# Tuning a nanobody against Vibrio vulnificus SdhE

The target is SdhE from Vibrio vulnificus, a small assembly factor that helps attach FAD to succinate dehydrogenase.

Target sequence: MYTTEEKARIRWACRRGMLELDVVVMPFFEECFDKLSEQEQRDFVSLLECDDPDLFTWVMGHGRSENLGHASMVDKIVAHNLSKVR

Starting nanobody (VHH): QVQLVESGGGLVQAGGSLRLSCAASRYVSGILYLAWFRRAPGKEREFVAAITWIGRIKYYADSVKGRFTISRDHAKNTVSLQMNSLRPEDTAVYYCAILKPSKGRESFLTKSYWGQGTRVTVSA

Computed backbone of the complex, before any changes:
């Protein structure tokens, strides 16, 4: 489980500076992170350590990570954002 | 003026299967996802499945993982949803959608085109 201080750092890391990432990653953290399992939370935090070009590629569906935890987490992020389509 | 036409809905017993199909009336450029959503009576429309335009990456709502499969026919520009092990709670109108990026901080992936829907009823 992450402390309030650790979540603040994670929230900061969600700010990528790319519009495509910011509108996907930050809302997922705010809306879903606390509901994830411990392993899924670790996968999310680890995913944030990846470079923006890789994250962009994966989020846009143009490629897939070799790291299974990261690939699964991207799937959850994308599915969450798809669930909000009006 | 794109029109999406769903087909394959109907009445089926629990445990049964149905295959939904969706065709677009014309070519659409700039597609990110082809998707299925559903609306059960008295509920908001919810995401079911999506496939990337290139057809390589698929996403599913947790409630349908392992039971539903989305696929795409590149030659016919159609998307299908194979629904297996159907349950009464899968009863809904199923909508096909094309999802495109839009410009703007708040509206990325919110530009969408919708079909009229096809009804699926799963009896106990």
């Amino acid at each position: 489980m992450y402390t309030t201080e650790e979540k603040a750092r994670i929230r900061w890391a969600c700010r990528r500076g790319m519009l495509e990432l910011d509108v996907v990653v930050m809302p997922f953290f705010e809306e879903c992170f606390d509901k994830l399992s411990e392993q899924e939370q670790r996968d999310f935090v680890s995913l944030l350590e990846c470079d923006d070009p890789d994250l962009f590629t994966w989020v846009m569906g143009h490629g897939r990570s070799e790291n299974l935890g990261h690939a699964s987490m991207v799937d959850k992020i994308v599915a969450h954002n798809l669930s909000k389509v009006r | 003026q794109v029109q999406l036409v769903e087909s394959g809905g109907g009445l089926v017993q629990a445990g049964g299967s149905l295959r939904l199909s969706c065709a677009a009336s014309r070519y659409v450029s700039g597609i990110l996802y082809l998707a299925w959503f559903r609306r059960a009576p008295g509920k908001e429309r919810e995401f079911v499945a999506a496939i990337t335009w290139i057809g390589r990456i698929k996403y599913y709502a947790d409630s349908v993982k392992g039971r539903f499969t989305i696929s795409r026919d590149h030659a016919k520009n159609t998307v299908s949803l194979q629904m297996n092990s159907l349950r009464p709670e899968d009863t809904a109108v199923y909508y096909c959608a094309i999802l495109k990026p839009s410009k703007g901080r708040e509206s990325f992936l919110t530009k969408s085109y919708w079909g009229q829907g096809t009804r699926v009823t799963v009896s106990a």

The site combines helical target residues (Leu19, Glu20, Val23, Val24, Val59, Met60, Asp75, Val78, Asn81 and Leu82) with the Gly61 to Arg64 loop and the tail residues Val85 and Arg86. Below, residues belong to the nanobody unless marked as the target's, and numbering runs sequentially along each chain.

The structures and binding effects are all computational, drawn from a model's assessment of each interface rather than from measurement.

## 1. L32W/Y33F/P101F/T110I

With L32W/Y33F/P101F/T110I, predicted binding is stronger than for the starting design. In CDR1, Leu32 touches only target Met60, whereas Trp32 reaches target Val24, Val59, Met60, Val78 and Asn81. It also takes over the hydrogen bond that Tyr33 makes to the target's Val59 backbone, while Phe33 keeps the packing on target Val78 and Leu82.

In CDR3, Pro101 has no steady contact, but Phe101 lies against target Glu20, Val23, Val24 and Met60. Ile110 only grazes target Asn81. The new rings plausibly bury more hydrophobic surface, although the pose shifts and no substitution is isolated. All four carry forward.

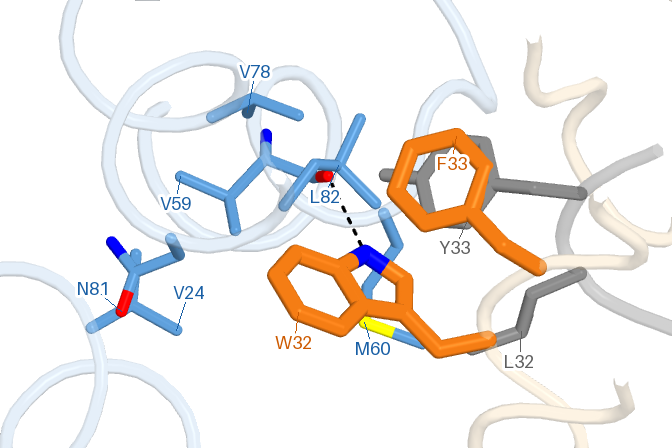
L32W/Y33F, with old side chains in gray, new ones in orange, and target Val24, Val59, Met60, Val78, Asn81 and Leu82 in blue. Throughout, dashed lines are the polar contacts of just the one model drawn; only those that persist from model to model count as bonds in the text.

## 2. W32N/F33Y/F101P

Predicted binding is weaker for W32N/F33Y/F101P than for the best design so far. Asn32 hardly reaches target Met60, and Pro101 gives up the phenylalanine's contacts. In the shifted pose, Tyr33 regains its bond to the target's Val59 backbone and Asp62 forms a salt bridge with target Lys76. These gains apparently cannot replace the lost packing, and the mutant is dropped.

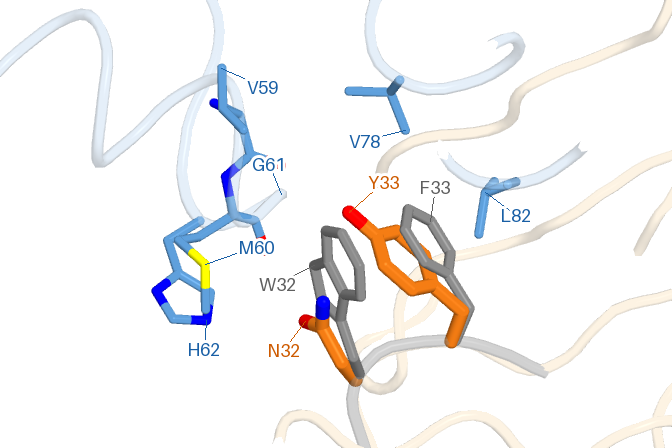
W32N/F33Y near target Val59, Met60, Val78 and Leu82, with the old binder laid onto the new pose.

## 3. W32Y/I54S/K111R

W32Y/I54S/K111R makes predicted binding much weaker and is discarded. The model cannot place this mutant reliably, so only the old contacts offer clues. Tyrosine may not span the patch that Trp32 covers, and serine in CDR2 could lose Ile54's packing on target His62. Lys111 has no steady contact to lose.

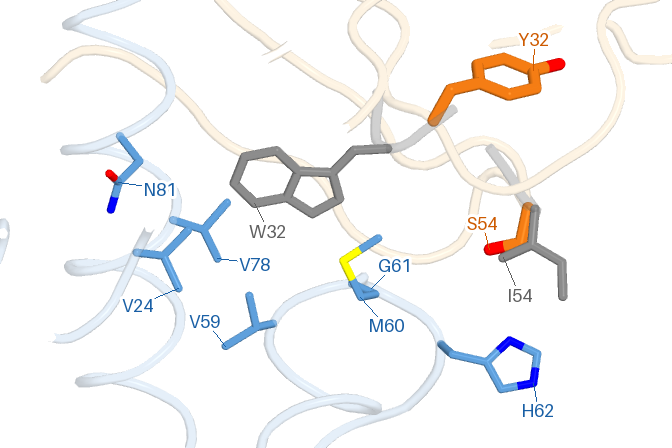
W32Y/I54S beside target Val24, Val59, Met60 and His62.

## 4. F33N

F33N alone gives much weaker predicted binding, so Phe33 stays. Its ring rests on target Val78 and Leu82, and a small polar amide is probably a poor partner for those aliphatic side chains. No trustworthy pose emerges to confirm that explanation.

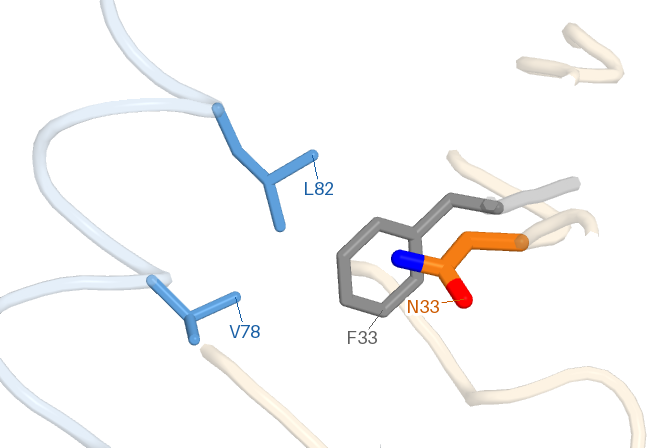
F33N with target Val78 and Leu82.

## 5. Y59K/L99F/F101W

For Y59K/L99F/F101W, predicted binding is much weaker, and nothing is kept. Tyr59 in CDR2 hydrogen-bonds to target Asp75 and also packs against target Val78 and Leu82. Lysine could pair with the acid but lacks the flat ring. Larger side chains might also crowd target Val85, where Leu99 sits, or the patch under Phe101. The pose is too uncertain to distinguish these possibilities.

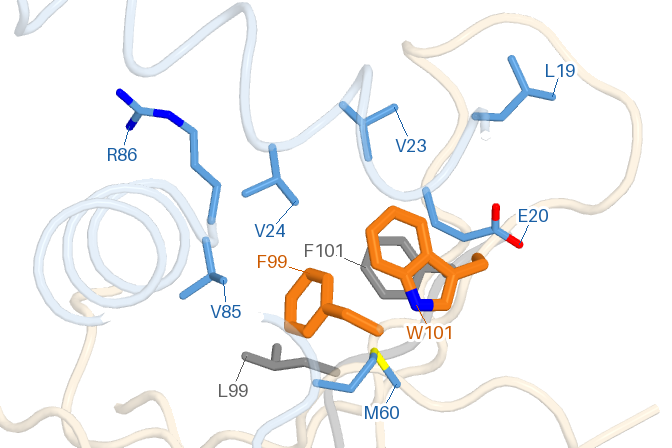
L99F/F101W with target Glu20, Val23, Val24, Met60 and Val85.

## 6. W32L/F33Y/I57Q

Predicted binding falls sharply with W32L/F33Y/I57Q, which is set aside without a dependable pose. Restoring the original CDR1 pair presumably sacrifices the reach of Trp32. Meanwhile, a polar glutamine replaces Ile57, the CDR2 residue lying against target Gly61 and Arg64.

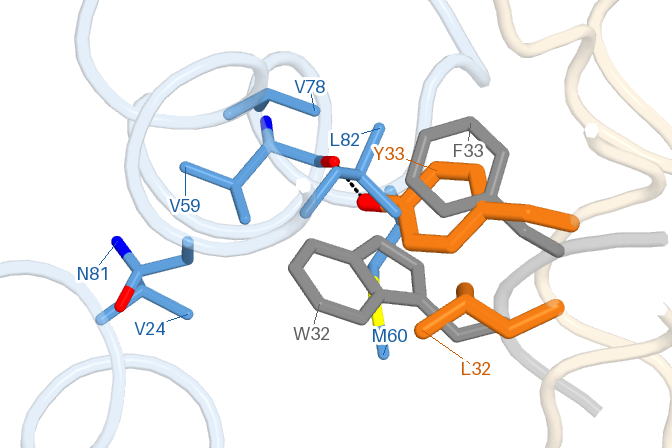
W32L/F33Y among target Val24, Val59, Met60, Val78 and Leu82.

## 7. F33V/Y59E/L99I

The F33V/Y59E/L99I mutant is predicted to bind much more weakly and is rejected. Its placement is unresolved, but it removes both rings that cover target Val78 and Leu82 together. Glu59 would also bring a negative charge near target Asp75, and Ile99 could alter the fit against target Val85.

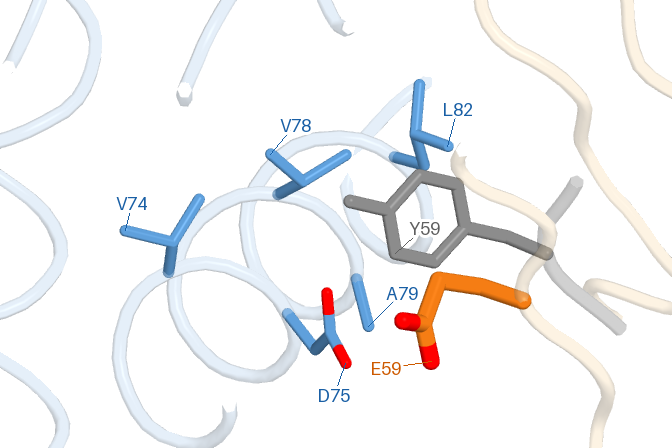
Y59E with target Val74, Asp75, Val78, Ala79 and Leu82.

## 8. R56H/L99F/F108Y/I110L

R56H/L99F/F108Y/I110L leaves predicted binding much weaker, so the best design so far stands. Arg56 and Ile110 only brush the target, whereas Leu99 packs against target Val85 and Phe108, also in CDR3, against target Leu19 and Val23. Extra bulk or a hydroxyl might disturb these nonpolar contacts, though there is no reliable pose to inspect.

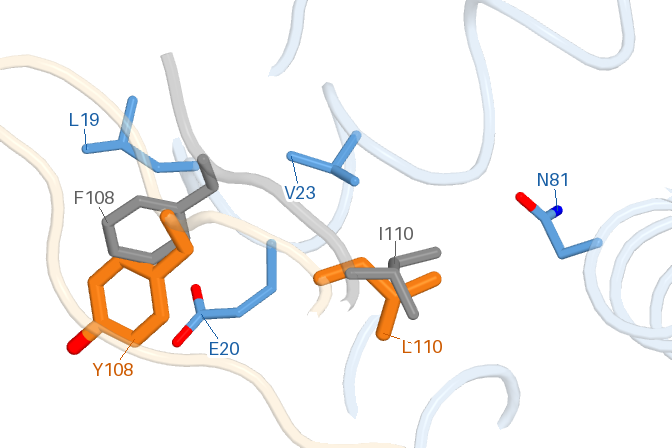
F108Y/I110L near target Leu19, Glu20, Val23 and Asn81.

## 9. W32Q/F33Y/F101D/R105Y

With W32Q/F33Y/F101D/R105Y, predicted binding is much weaker, and the mutant goes no further. The model finds no convincing arrangement. Polar side chains replace the two rings that share target Val24 and Met60, and Asp101 might be repelled by target Glu20. Arg105 has no lasting contact beforehand.

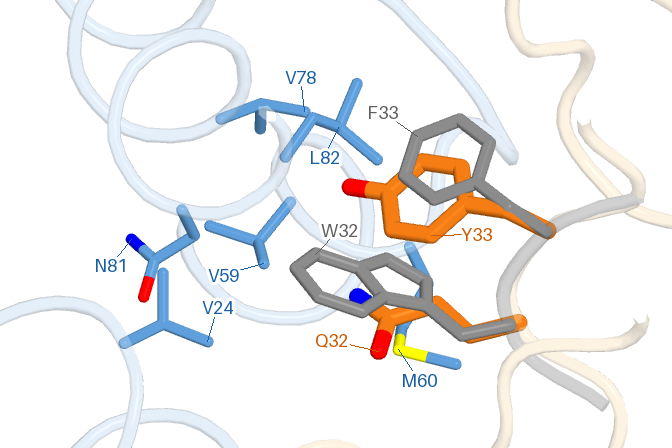
W32Q/F33Y laid onto the earlier design's pose, with target Val24, Val59, Met60 and Val78.

## 10. K103R/E106S/L109E

Predicted binding is stronger with K103R/E106S/L109E, and all three CDR3 substitutions carry forward. None of the old residues holds a steady contact. Afterward, Arg103 just brushes target Leu19, Glu109 grazes target Val23, and Ser106 stays unengaged. Such marginal contacts do not explain the gain.

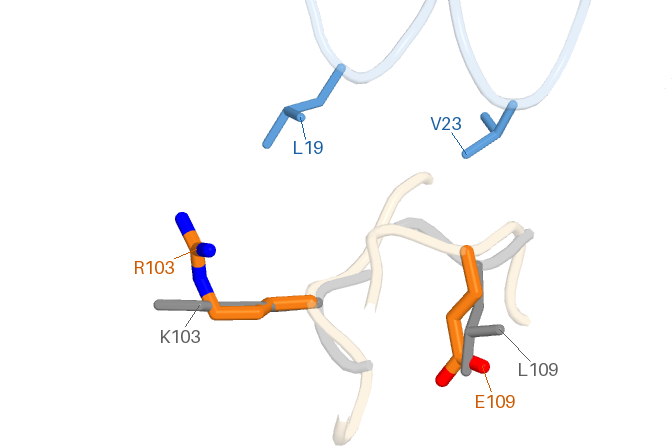
K103R/L109E beside target Leu19 and Val23.

## 11. W32N

On its own, W32N makes predicted binding much weaker. Trp32's broad packing and its bond to the target's Val59 backbone give way to a glancing contact with target Met60. Farther off, Tyr59 loses its hydrogen bond to target Asp75 and Ile54 leaves target His62, though some other contacts form. This single substitution suggests that the indole both fills the hydrophobic patch and helps seat CDR2. Trp32 stays.

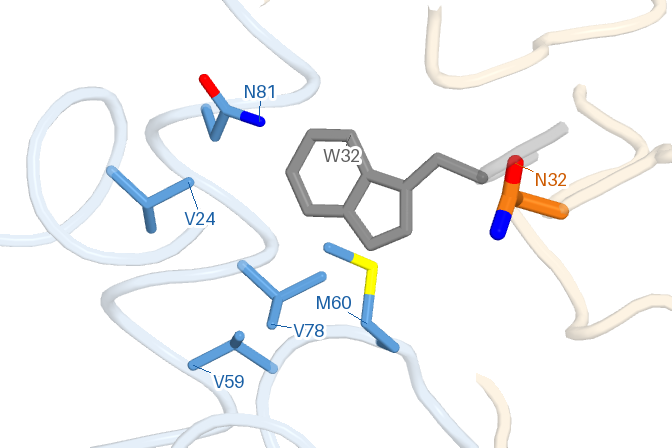
W32N with target Val24, Val59, Met60, Val78 and Asn81.

## 12. K100A

K100A strengthens predicted binding and joins the best design so far. Neither lysine nor alanine makes a steady target contact, so the contacts offer no explanation. A small neutral residue between Leu99 and Phe101 might help CDR3 present them, but that is conjecture.

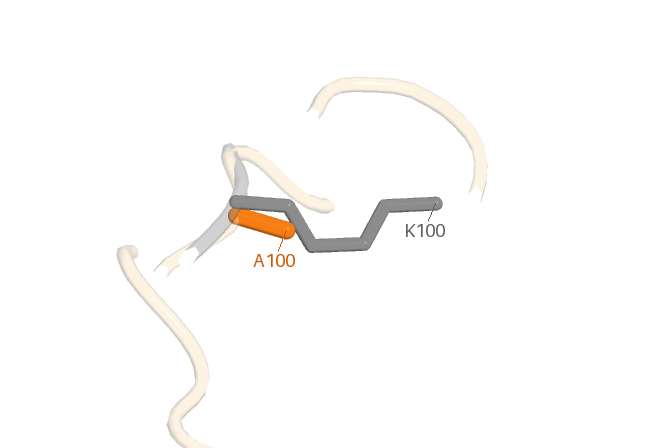
K100A, with no target residue close enough to draw.

## 13. V28P/W53F/K58T

V28P/W53F/K58T yields stronger predicted binding, and all three are kept. These CDR1 and CDR2 positions have no steady target contact before or after. Elsewhere, framework Glu44 gains a salt bridge with target Arg86, and Thr52 settles against target Gly61. The benefit looks indirect and cannot be assigned to one substitution.

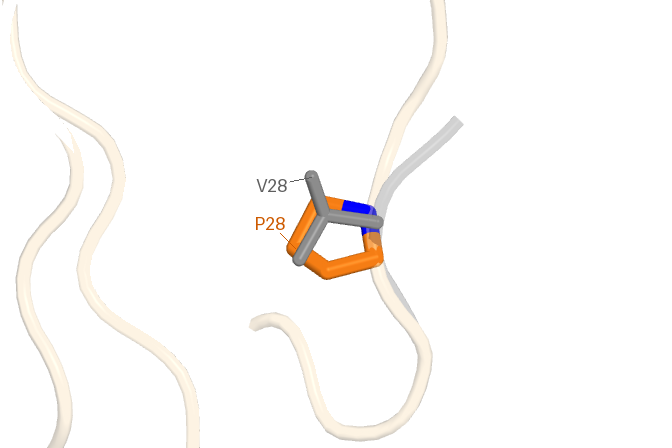
V28P, with no target residue near enough to show.

## 14. W32N/F101E/R103G

Predicted binding is much weaker for W32N/F101E/R103G, which is not retained. In a shifted pose, Asn32 hydrogen-bonds to the backbone of target Met60, and Glu101 packs against that residue alone. Gly103 loses a faint touch on target Leu19. The new hydrogen bond seems a poor trade for the surface the two rings cover.

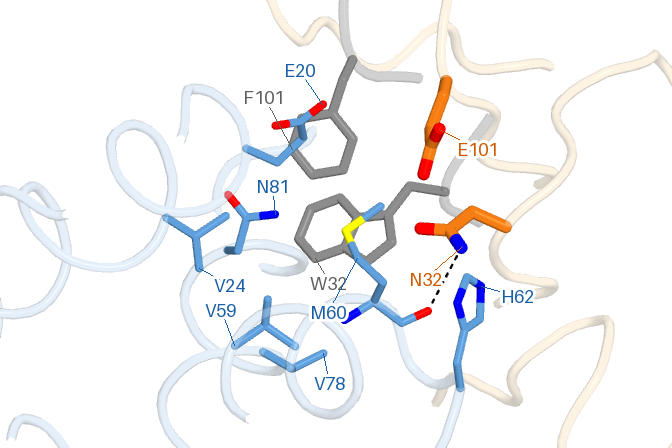
W32N/F101E among target Glu20, Val24, Val59 and Met60.

## 15. W32N/F33Y/R103K

W32N/F33Y/R103K is predicted to bind much more weakly and is dropped. Its contacts cannot be read with confidence. Since Arg103 scarcely meets the target, and W32N is damaging alone, losing Trp32's packing is the likeliest cause. Tyr33 does not rescue it.

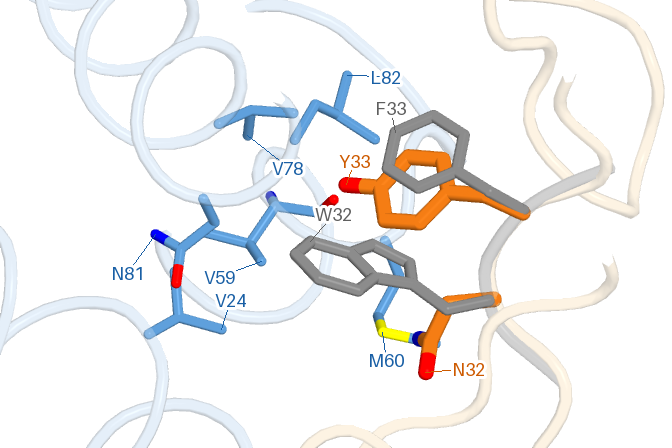
W32N/F33Y laid onto the earlier design's pose, near target Val59, Met60, Val78 and Leu82.

## 16. W32L/Y59M/F108K

With W32L/Y59M/F108K, predicted binding is much weaker, and the substitutions are discarded. Three interface rings disappear, and no clear pose remains. Leucine is smaller than Trp32, methionine lacks the hydroxyl Tyr59 offers target Asp75, and Lys108 would put a charge beside target Leu19 and Val23, even if target Glu20 could partly offset it.

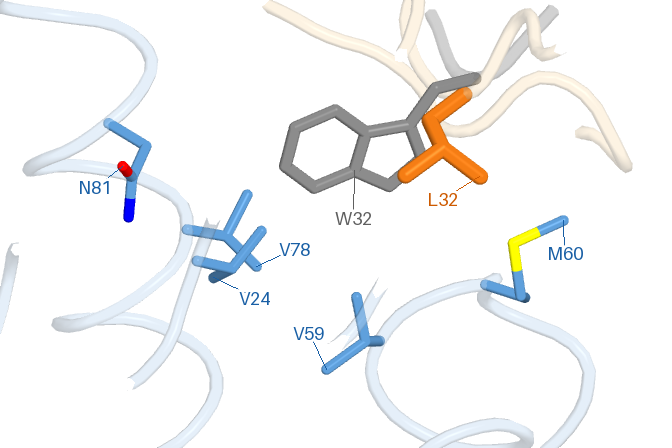
W32L with target Val24, Val59, Met60, Val78 and Asn81.

## What this target wants from a binder

The best design overall is mutant 13, with much stronger predicted binding than the start. It carries V28P/L32W/Y33F/W53F/K58T/K100A/P101F/K103R/E106S/L109E/T110I.

Final sequence: QVQLVESGGGLVQAGGSLRLSCAASRYPSGIWFLAWFRRAPGKEREFVAAITFIGRITYYADSVKGRFTISRDHAKNTVSLQMNSLRPEDTAVYYCAILAFSRGRSSFEIKSYWGQGTRVTVSA

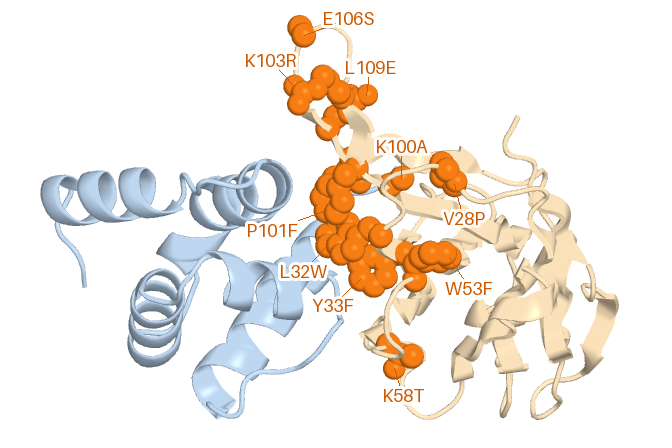
The final complex, with the target pale blue, the binder pale orange, and side chains that differ from the start as orange spheres.

The predictions favor aromatic coverage of the target's hydrophobic helical surface. Single substitutions give the clearest support for Trp32, which combines broad packing with a bond to the target's Val59 backbone, and for Phe33 on target Val78 and Leu82. Combined substitutions suggest keeping Phe101 and Phe108 over the target's Leu19 to Val24 stretch, and Tyr59 for its ring and its bond to target Asp75.

Around this core, the modelled interface uses nonpolar Ile54 and Ile57 against the target's Gly61 to Arg64 loop. Phe37, Leu99 and Trp114 surround target Val85, while Glu44 and Arg45 make polar contacts with target Arg86.

The predictions disfavor small or polar replacements at 32 and 33, and every mutant with a charge at 59, 101 or 108, or a replacement for Leu99, fares worse, though always alongside other changes. Once the aromatic core is in place, they favor leaving it intact and varying loop positions with little direct target contact.